# A helical minibinder against a RapZ C-terminal domain

The starting design is a 91-residue minibinder that lays its third and fourth helices against a helix of its target, a RapZ C-terminal domain-containing protein from Corynebacterium. All structures and outcomes described here are computed predictions, plausible but not confirmed by measurement.

Target sequence: MIQFVSYGIKNGPPPAFDVLIDCLDLPDPSPVVLDTPGTTAEVAEVILGANPLVQSWLQVVTALVLERMKTDGSFTVAFACSAGWHRSPFAAEHVAAMLRAAGVEVAVCHRDLEVIG

Starting design: SEADILTEEDRELLEEIIESAREVLGLSDEEVERAEKRGNRNAAAALAVALRLSVRVQRSAGEDESAEMRRIRRRHWRAVVRLHQRIQARR

Co-folded model of the target and the binder:
Amino acid sequence: MIQFVSYGIKNGPPPAFDVLIDCLDLPDPSPVVLDTPGTTAEVAEVILGANPLVQSWLQVVTALVLERMKTDGSFTVAFACSAGWHRSPFAAEHVAAMLRAAGVEVAVCHRDLEVIG
Amino acid sequence: SEADILTEEDRELLEEIIESAREVLGLSDEEVERAEKRGNRNAAAALAVALRLSVRVQRSAGEDESAEMRRIRRRHWRAVVRLHQRIQARR
Repeated sequence: MIQFVSYGIKNGPPPAFDVLIDCLDLPDPSPVVLDTPGTTAEVAEVILGANPLVQSWLQVVTALVLERMKTDGSFTVAFACSAGWHRSPFAAEHVAAMLRAAGVEVAVCHRDLEVIG
Repeated sequence: SEADILTEEDRELLEEIIESAREVLGLSDEEVERAEKRGNRNAAAALAVALRLSVRVQRSAGEDESAEMRRIRRRHWRAVVRLHQRIQARR
């Protein structure tokens, strides 16, 4: 019912979405990580450790999804970063985990990770 | 409790959240006044107002919006995140 799609702005037009979350404000981990995607603990540790506001950023997105659920039973949230490799997959996975812990069913797709890997 | 208290900085963030939402959504003076009155009651009310406005701001995003509108949306978002962080840190 709720679908998350992560993507990179550099990799063509956005997927269809009802809500767009701009992940460019998140710390860019690429100076520290080489070939590991944002779905990994290694990248998550770098992004979360770089700025204490990241946890609040994730919690605000989670709260926005919960608020929208009060009026919409089904919708798509797109998470955007530059390449779709680090920040947007990280954000989609962590917000989905918070929602699932609250009993919400969320399907997650990382559009640009399968193309690269 | 202490967690429910709005500080001066919290009120400044709430003001930015409401004003940036006004710019994006075209809120009337009456809507702004109502949001300010409701959101200044306590910390929980401030967050509730911020989140409800943010849902509307996110719904209003268009594909061909100007760079200026994108900048206003970014300012709104950062204020919401900061207000949330400040209030949660006191709990």

On binder helix 4, W77 and V81 cover a hydrophobic patch formed mainly by target W57, V60, V61 and L64. Binder H84 and Q85 extend the contact toward target L53, and binder R78 forms a salt bridge with target D25. On helix 3, L51 rests on target A63 and L64, V55 meets target E67, and R59 reaches the end of the target helix.

Each mutant is built on the running best, initially the starting design, and compared with it. All mutations are in the binder.

## Around the hydrophobic patch

R82K exchanges one basic side chain for another on helix 4, where the arginine has no lasting contact with the target. The mutant ranks about the same and is not kept. Lysine finds no partner either, which probably explains the indifference, although binder H84 gains a hydrogen bond to target S56.

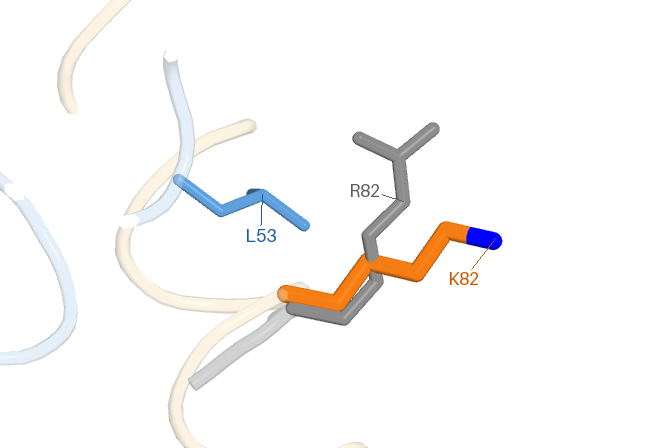
R82K near target L53, with the old side chain in gray, the new one in orange and target residues in blue. Each close-up shows one of several predicted models, with close polar atoms joined by dashes; the text follows the consensus of the predictions, so the two can differ.

S54K replaces a helix 3 serine that only grazes target L64. This mutant ranks far lower and is discarded. It cannot be placed on the target with confidence, so there are no new contacts to interpret. A plausible cause is that a long, charged side chain would have to shed water to fit beside the hydrophobic patch.

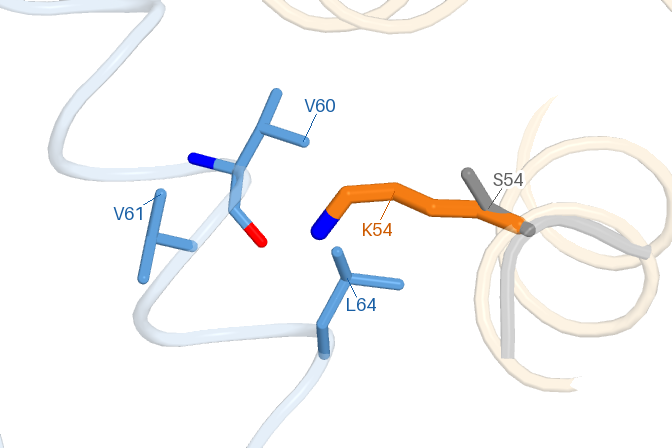
S54K, overlaid on the earlier pose, with target V60, V61 and L64.

On helix 4, V80E puts a carboxylate in place of a valine that lightly brushes target V60. It underperforms badly in silico. The glutamate makes no stable contact, and although binder Q58 now reaches target L64, binder V81 and H84 lose touch with target S56 and Q59, respectively. Even a lightly engaged position may be a costly place for charge when it borders nonpolar surface.

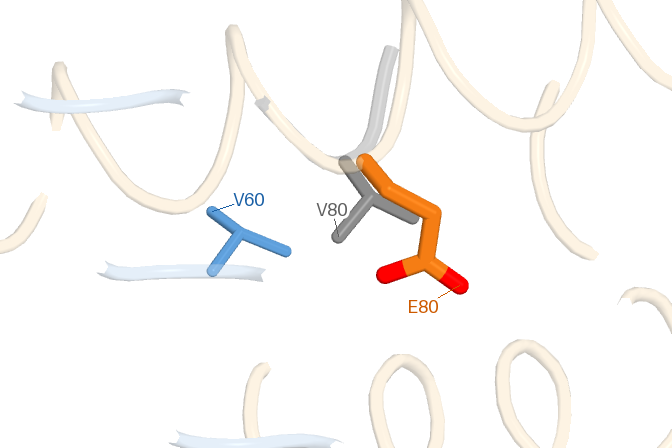
V80E beside target V60.

H84Q alters a histidine that lies against target Q59 and V60. The mutant ranks worse, leaving the starting design as the running best. Glutamine hydrogen-bonds to target S56 and Q59 and still touches V60. Such bonds must compete with water, and here they may be worth less than the flat surface of a ring.

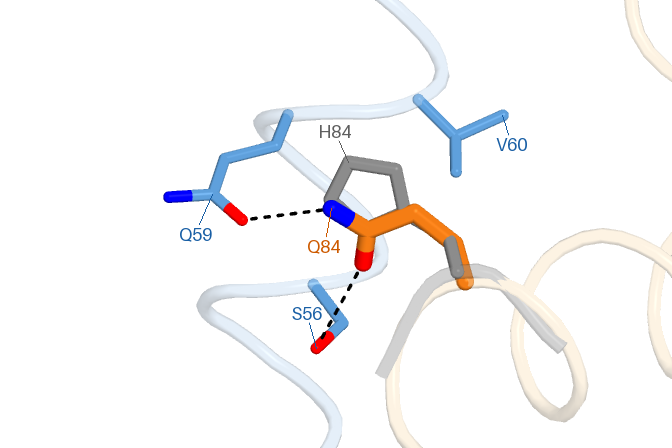
H84Q with target S56, Q59 and V60.

## Helix 3 and the end of the target helix

R59S shortens an arginine that forms a salt bridge with target D72 and a hydrogen bond to target T71, while lying against the like-charged target R68. The mutant ranks higher and becomes the running best. Serine hydrogen-bonds to R68, binder Q58 makes a backbone-to-backbone hydrogen bond with target L20, and binder A61 settles against target F17 and L20. Relief of repulsion and a closer approach probably outweigh the arginine's lost bonds and the loss of helix 4 contacts with target S56 and Q59.

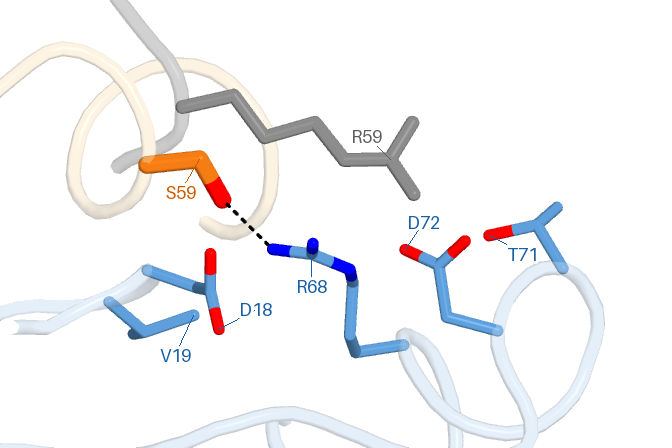
R59S among target D18, V19, R68, T71 and D72.

S54D introduces a short acid where serine still skims target L64. The mutation is computed to be unfavorable and is dropped. Aspartate makes only glancing contact with target V60 and L64, the binder shifts, and its W77 parts from L64. Taken with the lysine result, this suggests that charge of either sign suits the site poorly.

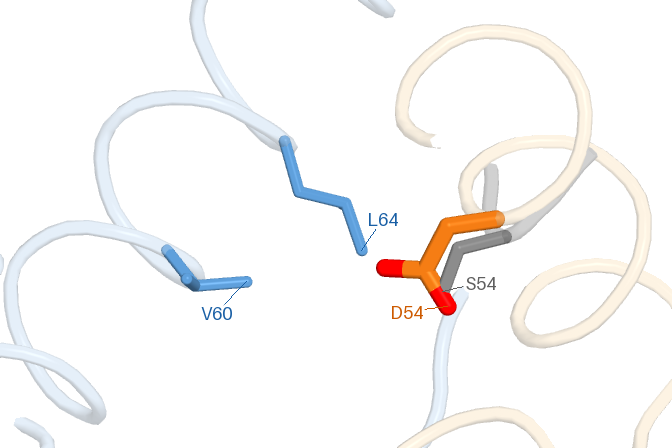
S54D with target V60 and L64.

## The far end of helix 4

H84W/R91Q enlarges a histidine that now contacts only target V60 and replaces the terminal arginine, which has no steady partner. The pair outperforms the running best in silico, and both mutations are carried forward. Tryptophan spans target V60 and A63, while binder Q91 stays free. A broader ring on nonpolar surface is the likelier source of the gain, consistent with H84Q, but neither mutation is tested alone.

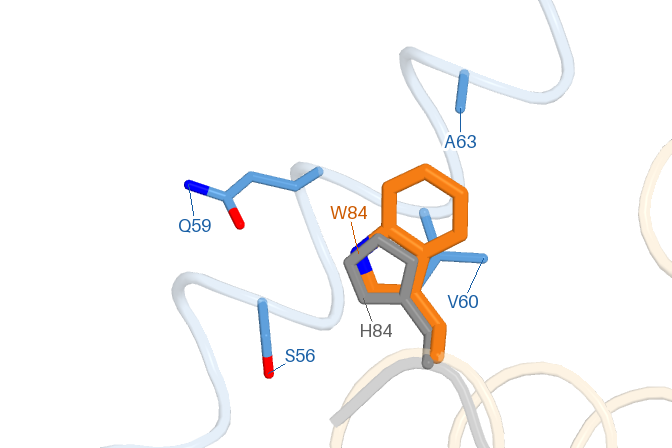
H84W with target S56, Q59, V60 and A63.

Next door, Q85H changes a glutamine that touches target L53 and S56, hydrogen-bonding to S56 and to the backbone of L53. The mutant ranks better and takes over as the running best. Histidine gives up the backbone bond, keeps the other contacts and adds target P52. Binder W84 also gains target S56, whereas binder L51 and R74 lose packing against target L64 and D22, respectively. The compact ring seems to fit the start of the target helix while still offering a polar group.

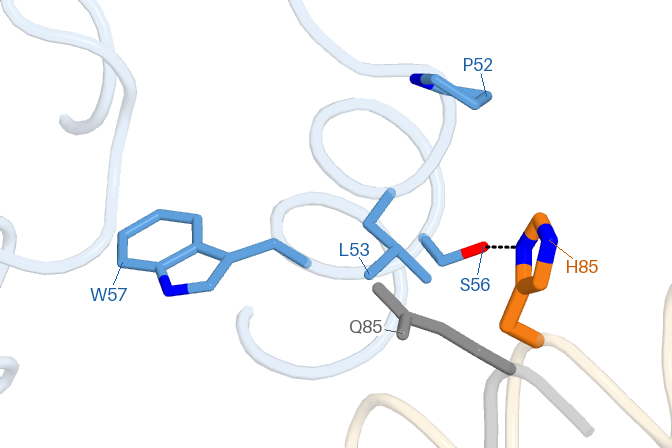
Q85H with target P52, L53, S56 and W57.

## Both ends of the target helix

S59N modestly enlarges the serine that hydrogen-bonds to target R68. It ranks lower, so serine stays. Asparagine preserves that bond, and binder L51 and V80 gain contacts, but the backbone bond from binder Q58 to target L20 disappears. Binder R52 and V55 also lose their packing against target E67 and R68, respectively. Even a little extra bulk may change how helix 3 seats.

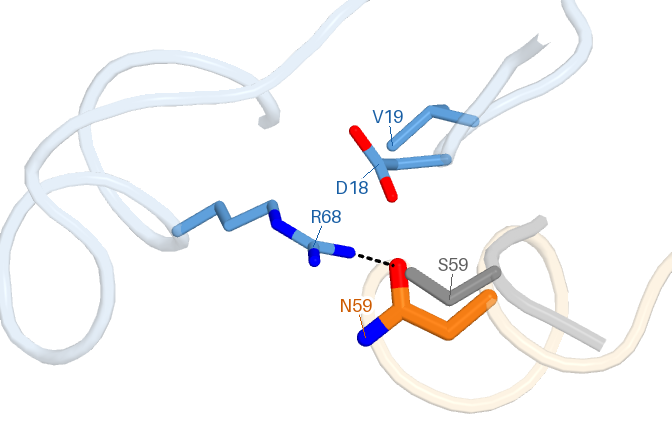
S59N with target D18, V19 and R68.

S59K/H85R places positive charges at both ends, replacing the serine bonded to target R68 and the histidine against target P52, L53 and S56. The combination is computed to be strongly unfavorable and is set aside. Lysine brings like charge back beside R68, and the same helix 3 contacts vanish as with asparagine. Arginine loses P52 and the hydrogen bond to S56. Either mutation could be damaging, and their shares cannot be separated.

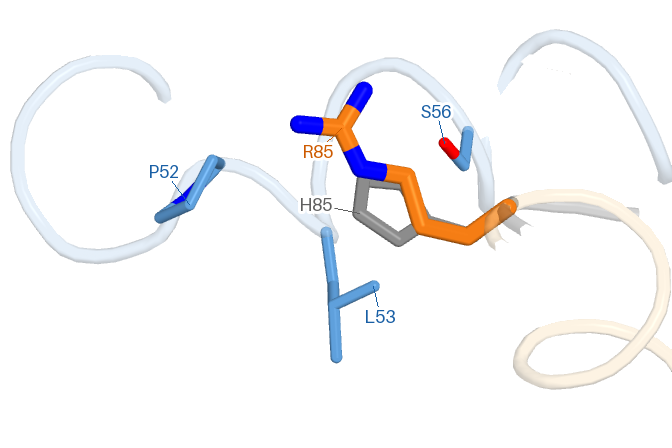
H85R with target P52, L53 and S56.

## The middle of the interface and its flanks

S54T adds a methyl group to the serine at the fringe of target L64. The ranking is essentially unchanged, and serine is retained. Threonine touches L64 just as lightly. Binder L51 gains target L64 and E67, binder R52 trades packing for a salt bridge with E67, and binder W77 loses L64. Unlike the charged replacements, a small neutral side chain appears to be tolerated.

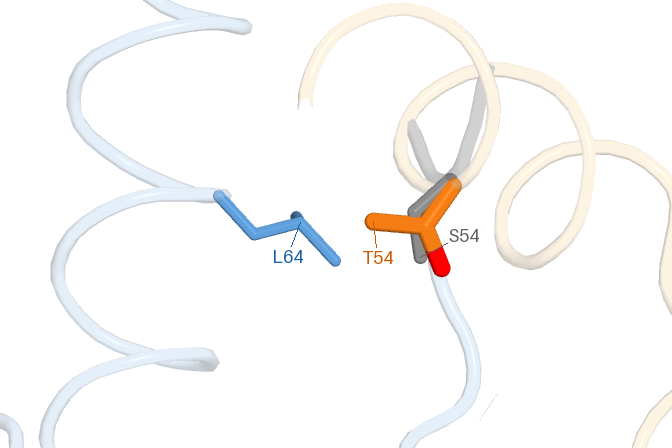
S54T beside target L64.

L51Y substitutes an aromatic ring for a leucine resting on target A63. The mutant ranks far worse and is not adopted. Tyrosine keeps A63 and reaches target E67, but binder W77 loses target I21 and binder W84 loses A63. The larger side chain may win its contact at the expense of both tryptophans' fit.

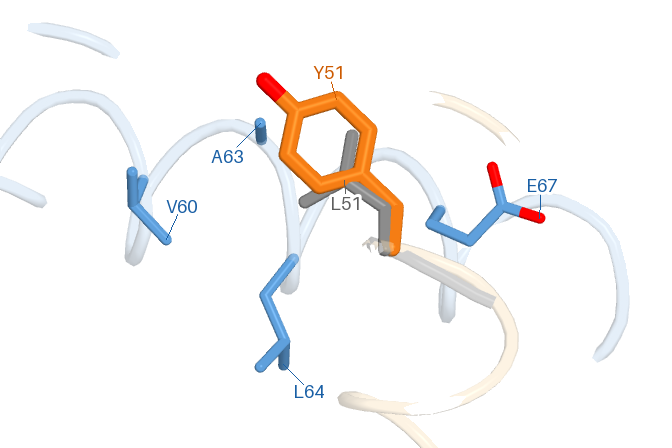
L51Y with target V60, A63, L64 and E67.

S59I/R73F makes two positions hydrophobic: the serine bonded to target R68, and a helix 4 arginine with no regular partner. In silico it underperforms by a wide margin, and neither mutation is kept. Neither new side chain engages the target steadily. The pose shifts, binder V55 leaves target L64 and R68, and the backbone bond to target L20 is lost. This fits a preference for a small polar residue at binder position 59, though R73F may contribute.

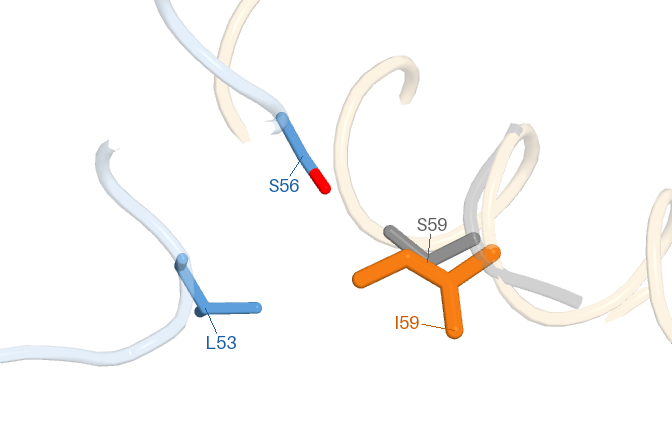
S59I, with the earlier binder overlaid on the mutant's pose and target L53 and S56 drawn.

L51I/R74E changes the branching of the leucine on target A63 and reverses the charge of an arginine paired with target D22. The mutant ranks much lower and is discarded. The binder adopts a different pose, with isoleucine on target L64 and glutamate unpartnered. Repulsion from the acidic target D22 and D25 is a reasonable explanation, but so is the altered shape at binder position 51.

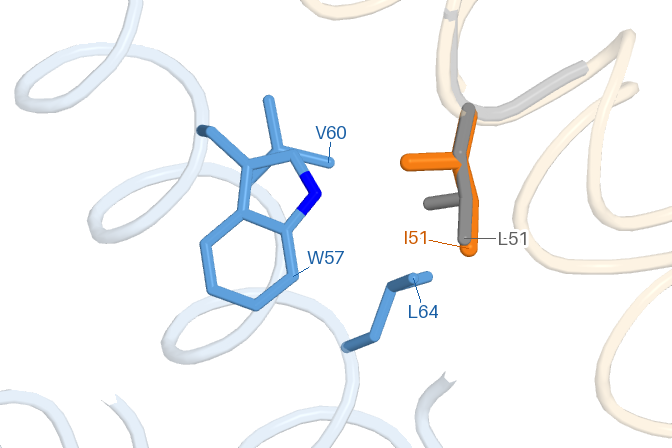
L51I, with the earlier binder overlaid on the mutant's pose and target W57, V60 and L64 drawn.

L51D/V81S puts polar groups in place of the leucine on target A63 and the valine nestled among target S56, W57 and V60. The pair is computed to be highly unfavorable, and the running best stands. No reliable pose emerges. Removing nonpolar contact from both helices probably undermines the interface, though neither mutation can be blamed alone.

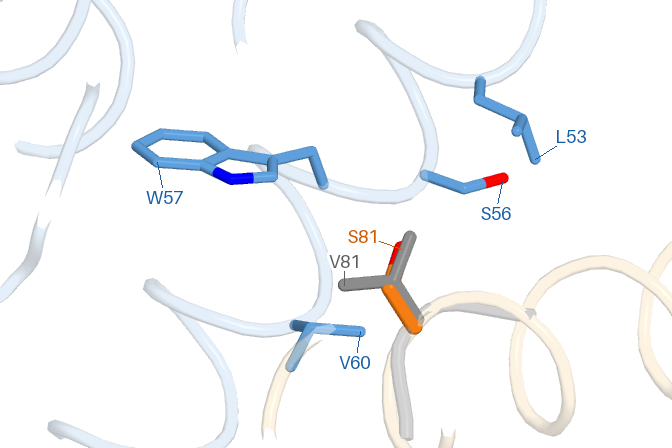
V81S, overlaid on the earlier pose, with target L53, S56, W57 and V60.

R74H replaces the arginine that forms a salt bridge with target D22. It ranks about level with the running best and is not carried forward. Histidine instead lies against target D25 and hydrogen-bonds to it, so one polar contact with this acidic stretch apparently substitutes for another.

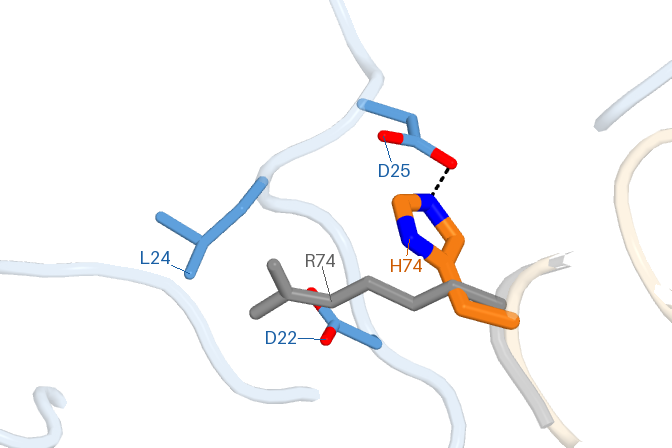
R74H with target D22, L24 and D25.

## The interface as a whole

The overall best design is R59S/H84W/Q85H/R91Q. It ranks far higher than the starting design, and its interface is predicted with confidence.

Final design: SEADILTEEDRELLEEIIESAREVLGLSDEEVERAEKRGNRNAAAALAVALRLSVRVQSSAGEDESAEMRRIRRRHWRAVVRLWHRIQARQ

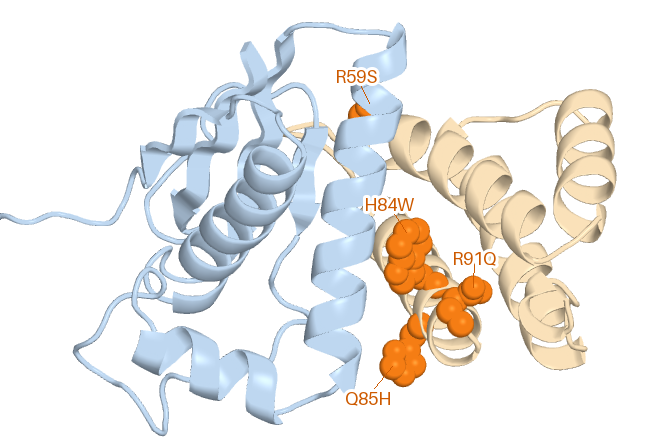
The whole final complex, with the target in pale blue, the binder in pale orange and the side chains that differ from the start as orange spheres.

The predictions favor a binder that covers the target helix with nonpolar side chains. Binder W77, never itself varied, and V81 occupy the patch around target W57 and V60. Rings are favored beyond them, with tryptophan at binder position 84 over target V60 and A63, and histidine at 85 against target P52, L53 and S56. On helix 3, the preferred arrangement has leucine at 51, valine at 55, a small neutral residue at 54 and serine at 59, which bonds to target R68 and seems to let the backbone reach target L20. At the rim, binder R74 and R78 complement target D22 and D25, with histidine an acceptable alternative at 74.

The predictions disfavor charge at binder position 54, glutamate at 80, tyrosine at 51, glutamine at 84 and the larger residues tried at 59, including positive ones next to target R68. Paired mutations also caution, less directly, against acids at 51 or 74, serine at 81 and arginine at 85.